The target is the competence protein TfoX from Petrocella.

Target sequence: MRVSNLVNIGPKLESLLNEVGIHEAEKLREIGSVEATYLLYQKDKDCMDKLFALEGAIRGVRWHNIQHEEKIRLKQSFDERCMNMNG

Starting minibinder sequence: NNFTEEEVEEFVDLEELLEDGMSDRELDRYAERILEDFAFMALLFGISRREYENFERNLRRLIRRIKRRRQ

Predicted complex (target, then binder):
Amino acid sequence: MRVSNLVNIGPKLESLLNEVGIHEAEKLREIGSVEATYLLYQKDKDCMDKLFALEGAIRGVRWHNIQHEEKIRLKQSFDERCMNMNG
Amino acid sequence: NNFTEEEVEEFVDLEELLEDGMSDRELDRYAERILEDFAFMALLFGISRREYENFERNLRRLIRRIKRRRQ
């Protein structure tokens, strides 16, 4: 199943994911939202705000329905990912 | 990030909005929820007030366009 069949993912985000080797929903689920966002972020720092769209796509929910507490934890995990790869 | 009209359309999934069949009133409520959730995301990611205003402007243009198509 193409990633653009998932909620929150349209043609533009699909194109970005394809550039980092993510073409199918199963691959996105395997990699996870934090790592997928990090791969995009390495190419374009403005992509860090795709984190919730990608997490929602994996869960099958619209990004704005992710609870605020969980958005905070996801953002913290993303920040930690960025710090660990700088080493 | 400028949150251009095309980016807003993808961010809110324009095709799903068109298929949902929301009334004008439901669509306005939906837009307000999106803006509230986007404001929270803007706090988390440090999105500027200018970028937020671009998002809001383009979301409202999109909502007006959807309402027009239903008439």

All structures and binding outcomes described here are computed predictions, and none comes from an experiment.

## Variant 1: E10D

The prediction for E10D is that binding stays flat. In the binder's first helix, E10 rests against target G10, K12 and L13 and hydrogen-bonds to their backbone. The shorter aspartate keeps the bonds to G10 and L13, which suggests that either acid can serve here. The starting design remains the reference, the best design so far and the basis for the next variant.

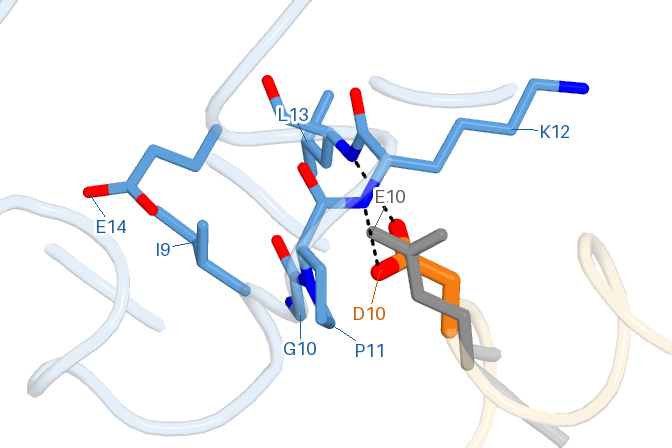
E10D beside target G10, K12 and L13, with the old side chain gray, the new one orange and target residues blue. The close-ups each come from a single predicted structure, whose polar contacts are dashed; the text goes by what most predictions agree on, which may be fewer bonds.

## Variant 2: E16Q

Taken on its own, E16Q appears neutral for predicted binding. Binder E16, in helix 2, forms a salt bridge with target R62, whereas glutamine touches R62 without pairing charges. That bridge seems dispensable, and the reference stays.

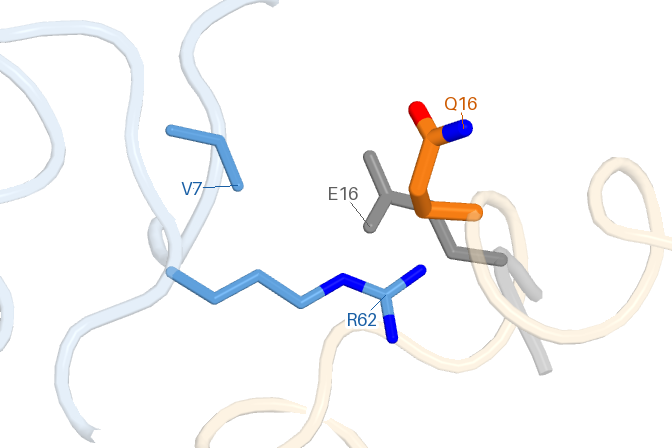
E16Q near target V7 and R62.

## Variant 3: E10Q/F40A/F45L

With E10Q/F40A/F45L in place, modelled binding is weaker than for the reference. Binder Q10 loses the hydrogen bonds to the target backbone. In helix 3, A40 gives up target H68, K71 and I72, while L45 keeps target D49, F52 and K75 but no longer reaches M48 or L51. Both the lost charge and the smaller nonpolar surface could contribute.

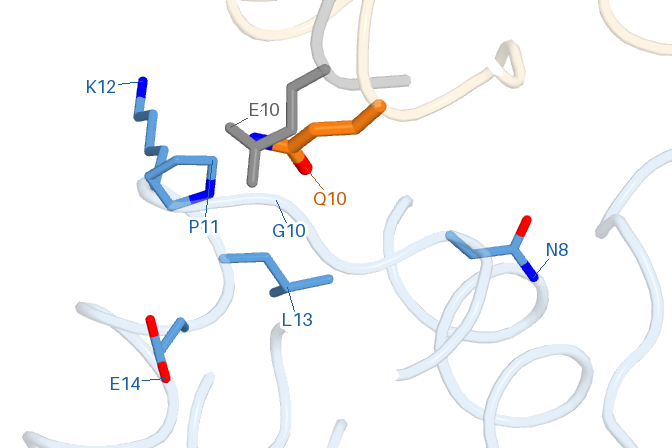
E10Q beside target G10, K12 and L13.

## Variant 4: I34K

I34K is predicted to be a strongly affinity-reducing change. Binder I34, in helix 3, lies against target H64. The lysine variant cannot be placed reliably, so its contacts are unknown, but a positive charge probably fits poorly so near target R62 and W63.

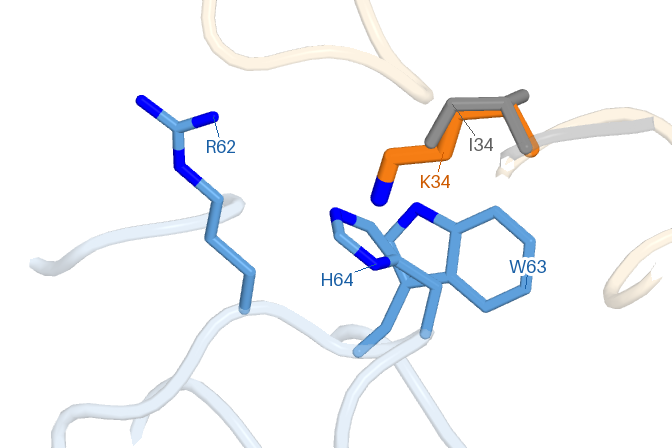
I34K laid onto the reference pose, with target R62, W63 and H64.

## Variant 5: E7L/F40L/M41E

For E7L/F40L/M41E, computed affinity declines sharply. In the reference, binder E7 pairs with target K12, F40 meets target H68, K71 and I72, and M41 lies against target D49 and F52. No dependable complex emerges for the variant. Putting glutamate beside the acidic D49 is a plausible cause, though it cannot be separated from the other changes.

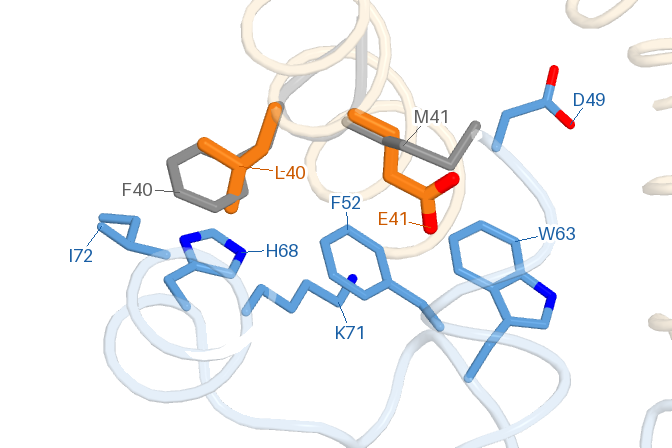
F40L/M41E among target D49, F52, H68, K71 and I72.

## Variant 6: E10D/R33L/D37E

The sequence containing E10D/R33L/D37E is predicted to bind more tightly. Binder E37 keeps the aspartate's contacts with target W63 and H64, and adds a hydrogen bond to H68 and a salt bridge with K71. Binder D10 still bonds to the target backbone, and position 33 makes no lasting contact before or after.

The contacts point toward D37E, especially as E10D alone is neutral, but its share is not isolated. All three changes enter the new reference.

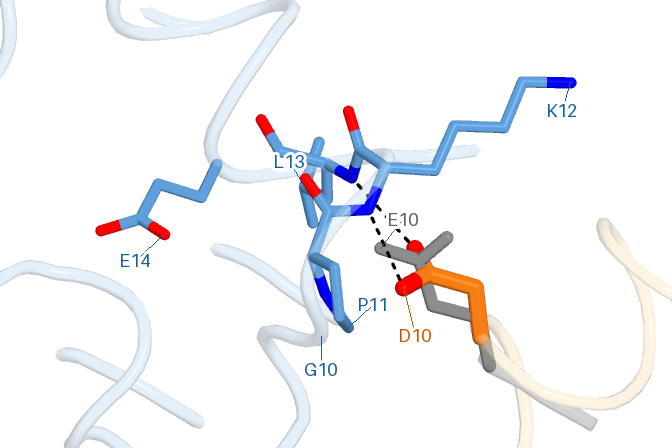
E10D with target G10, P11, K12, L13 and E14.

## Variant 7: F11L

The call for F11L is that predicted binding is level with the new reference. Binder F11, in helix 1, leans on target W63. Leucine does likewise and also hydrogen-bonds to it through the backbone, so an aromatic ring seems unnecessary. The change is not kept.

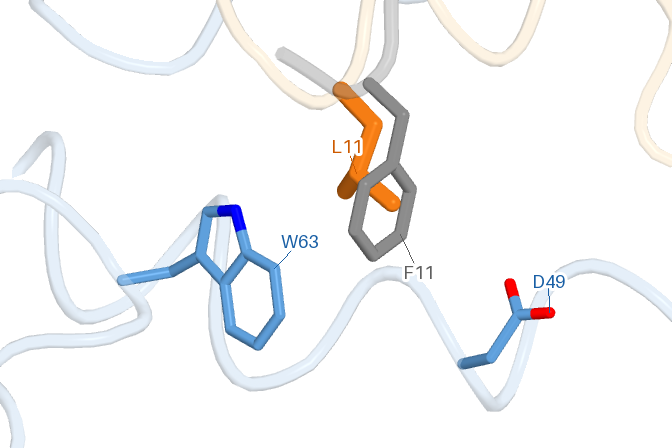
F11L near target D49 and W63.

## Variant 8: N1R/F11Y/D13H

Taken together, N1R/F11Y/D13H appears to disfavor binding in the model. Binder R1 stays against target D46 and forms a salt bridge with D49, but brings its charge close to target K50. Binder Y11 trades packing against target W63 for hydrogen bonds to D49, and H13 turns a glancing contact into packing against target N8 and I9. The bridge from binder D20 to target R62 disappears. The new polar contacts may not repay the repulsion and the losses.

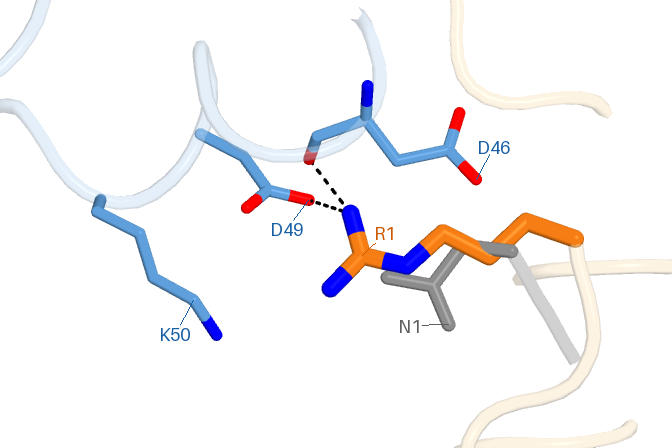
N1R near target D46, D49 and K50.

## Variant 9: D10A/F38H/L44N

With D10A/F38H/L44N in place, binding is expected to be far weaker than for the reference. Alanine cannot make the side-chain hydrogen bonds of binder D10, and asparagine puts a polar group where binder L44 nestles against target F52 and K71. Binder F38 only grazes target W63. The first two losses look more serious, but the variant's placement is too uncertain to tell.

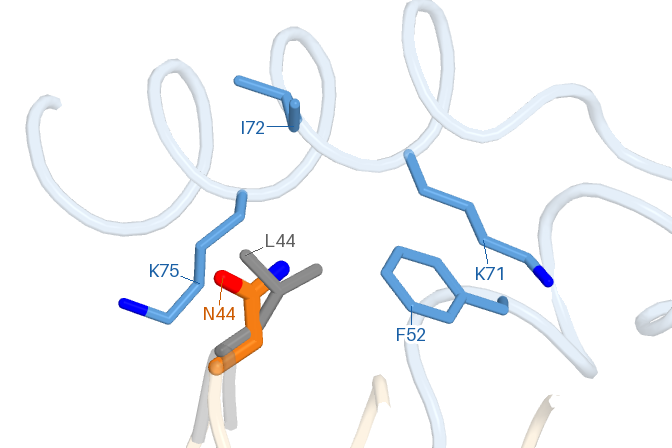
L44N laid onto the reference pose, with target F52, K71, I72 and K75.

## Variant 10: E7A/F40Y/L44I

E7A/F40Y/L44I is computed to reduce affinity greatly. Binder A7 loses the salt bridge with target K12, Y40 no longer touches target I72, and I44 keeps target F52 but loses the K71 contact and the backbone hydrogen bond to K75. An added hydroxyl or a shifted branch looks conservative, yet may spoil a close fit. The lost bridge could matter as well.

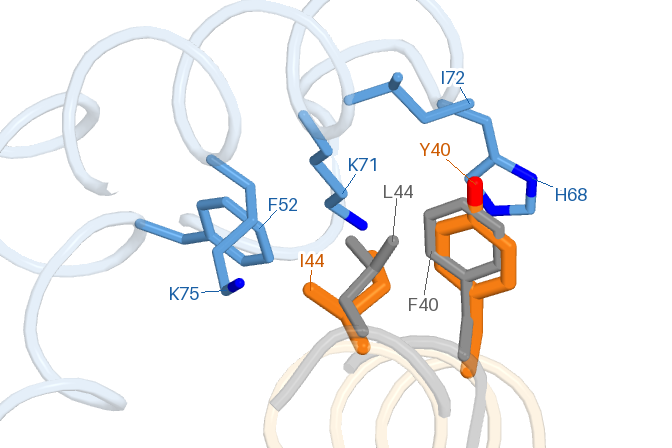
F40Y/L44I among target F52, H68, K71, I72 and K75.

## Variant 11: E37L

For E37L, predicted affinity falls steeply. Leucine can supply neither the hydrogen bond to target H68 nor the salt bridge with K71, and the model finds no trustworthy bound arrangement. Because this change comes alone, it is good evidence that nonpolar bulk cannot stand in for the acid at binder position 37.

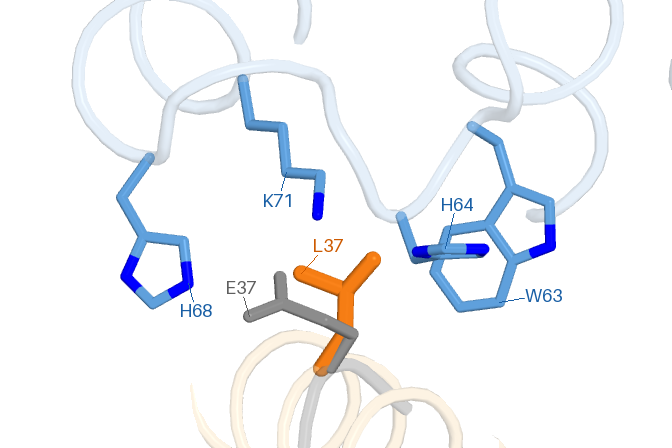
E37L laid onto the reference pose, with target W63, H64, H68 and K71.

## Variant 12: N1Y

The sequence containing N1Y is predicted to bind more loosely. At the binder's tip, tyrosine still touches target D46 and gains a hydrogen bond to K50, but the backbone hydrogen bond to D46 is gone. A bulky ring may seat this loop less well.

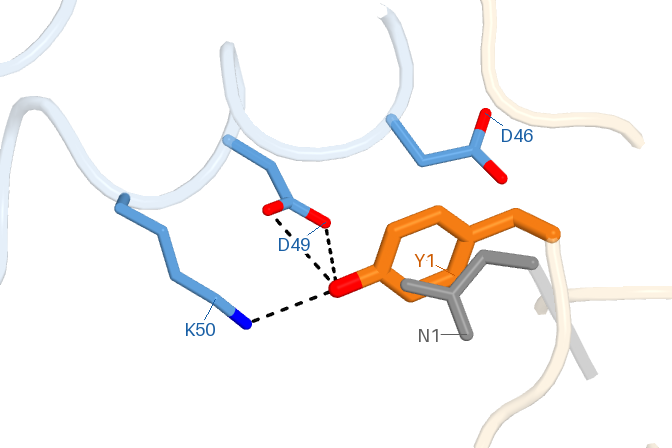
N1Y near target D46, D49 and K50.

## Variant 13: F38I

For F38I, the prediction is essentially flat binding. Isoleucine settles against target W63, which the phenylalanine only brushes, while binder N2 takes over from N1 against target D46. These shifts bring no evident net gain, and the reference keeps F38.

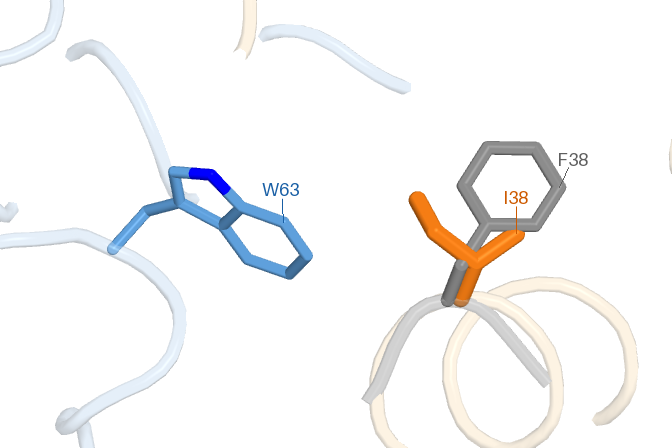
F38I beside target W63.

## Variant 14: F45K

On its own, F45K appears to disfavor modelled binding heavily. Binder F45, in helix 3, sits among target M48, D49, L51, F52 and K75. The variant has no reliable placement, but burying a charge in this largely nonpolar pocket is probably costly, even with D49 nearby.

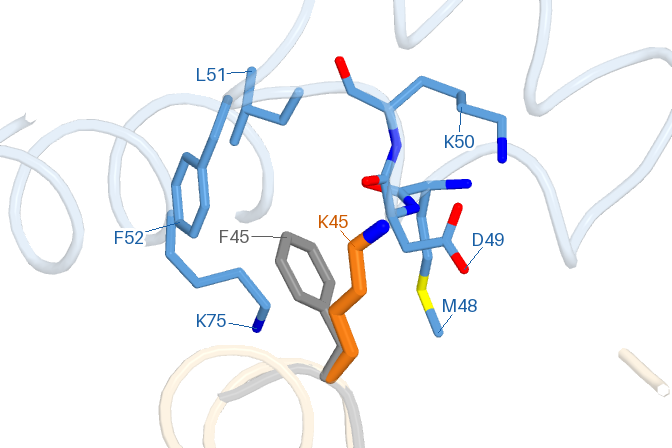
F45K laid onto the reference pose, with target M48, D49, L51, F52 and K75.

## Variant 15: D10E/F11N/E37K

With D10E/F11N/E37K in place, predicted binding is much weaker than for the reference. D10E restores the starting residue, F11N removes a nonpolar partner of target W63, and E37K reverses the charge facing target K71. Repulsion there would fit the E37L result, though the changes are not separated and the bound structure is uncertain.

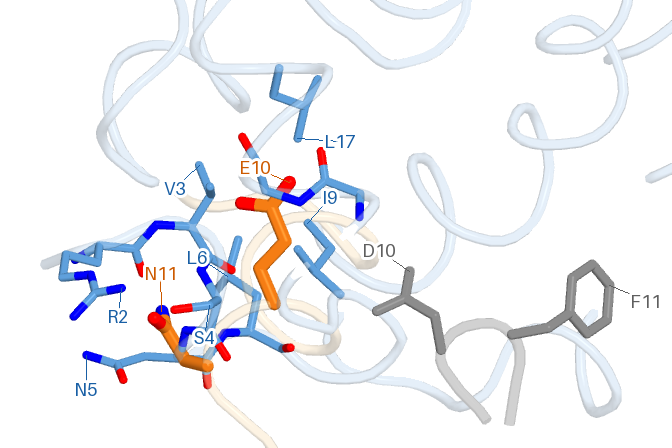
D10E/F11N laid onto the reference pose, with target residues including L6, I9, L13 and L17.

## Variant 16: N1T/D10P/E37D

N1T/D10P/E37D is predicted to lower affinity by a wide margin. Binder T1 loses its hold on target D46, and P10 loses the hydrogen bonds to target K12 and L13. Proline may also distort helix 1. Binder D37 retains the hydrogen bond to target H68 and the bridge with K71, so suspicion falls more on the other changes.

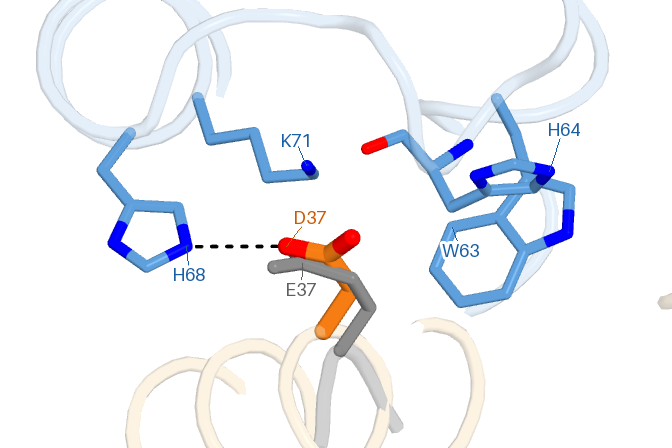
E37D among target W63, H64, H68 and K71.

## Variant 17: L14E

For L14E, computed affinity improves. Neither residue at this helix 2 position makes steady contact with the target. Elsewhere, binder F11 gains a backbone hydrogen bond to target R62, while binder D10 loses its contacts with target G10 and K12. The contacts do not clearly explain the gain. L14E joins the reference.

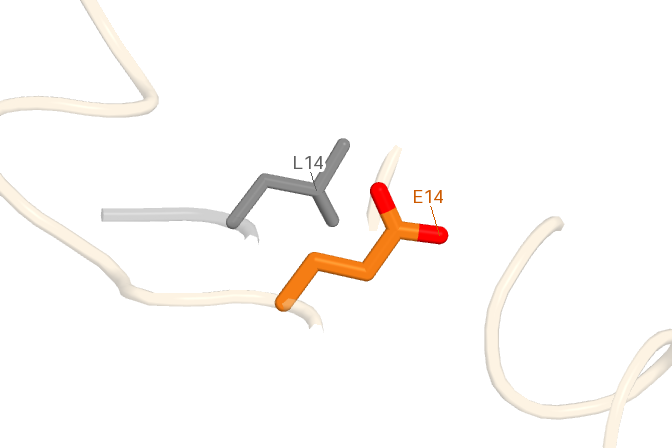
L14E, with no target residue close enough to be drawn.

## Variant 18: F11M

The sequence containing F11M is expected to bind about as tightly as the reference. Methionine keeps the packing and backbone hydrogen bond with target W63, though the bond to R62 goes. As with leucine, another sizeable nonpolar side chain seems to suffice. The reference keeps F11.

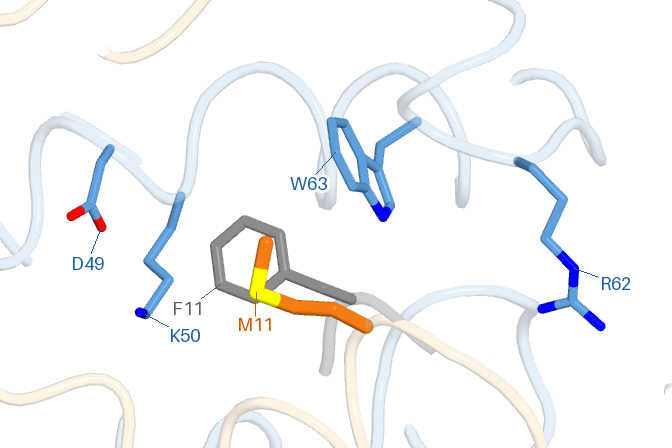
F11M near target D49, K50, R62 and W63.

## Variant 19: N1S/F3Y/R70Q

The call for N1S/F3Y/R70Q is that predicted binding is up. Binder S1 preserves the packing and backbone hydrogen bond with target D46 but drops a hydrogen bond to D49. Binder Y3 now bonds to D49, which F3 merely touches. Position 70, in helix 4, has no lasting target contact either way. The rearranged loop is a plausible source of the gain, although no change is isolated, and all three are kept.

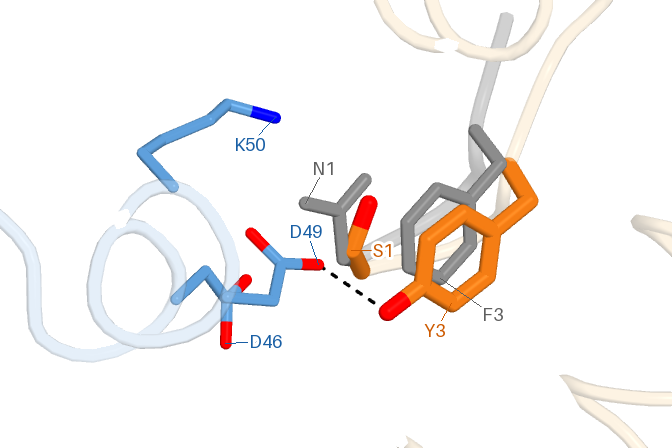
N1S/F3Y near target D46, D49 and K50.

## The final design

Variant 19 is the best overall, with far better predicted binding than the start. It carries N1S/F3Y/E10D/L14E/R33L/D37E/R70Q.

Final sequence: SNYTEEEVEDFVDEEELLEDGMSDRELDRYAELILEEFAFMALLFGISRREYENFERNLRRLIRRIKRRQQ

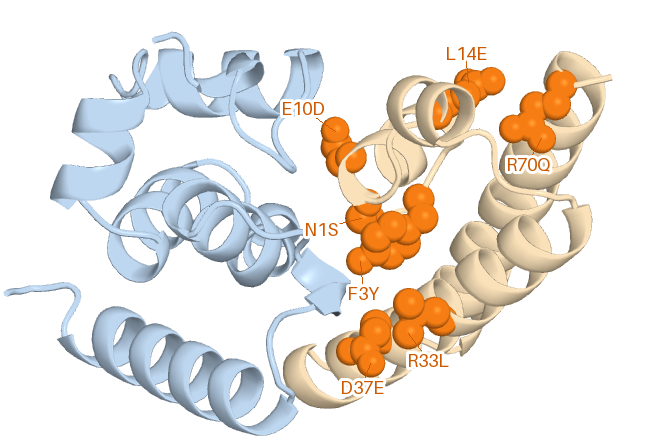
The final complex, with the target pale blue, the binder pale orange and side chains that differ from the start as orange spheres.

## What TfoX wants from a binder

The predictions favor a nonpolar face on binder helix 3, with I34 against target W63 and H64, F40 against H68, K71 and I72, and binder M41, L44 and F45 around target F52. Within that face they favor an acid at position 37, glutamate in the best design, to engage target H68 and K71.

Elsewhere on the binder, they favor an acid at 7 facing target K12, either acid at 10, and phenylalanine, leucine or methionine at 11 against target W63. The partner of position 10 can shift, since in the final complex it pairs with target K50. Serine or asparagine at 1 suits target D46, and glutamate at 14 helps for unclear reasons.

The clearest things to avoid are lysine at binder positions 34 or 45, leucine at 37 and, less severely, tyrosine at 1. The predictions also disfavor removing the acid at 7 or 10 and the replacements tried at 40, 41 and 44, though that evidence comes only from combined changes.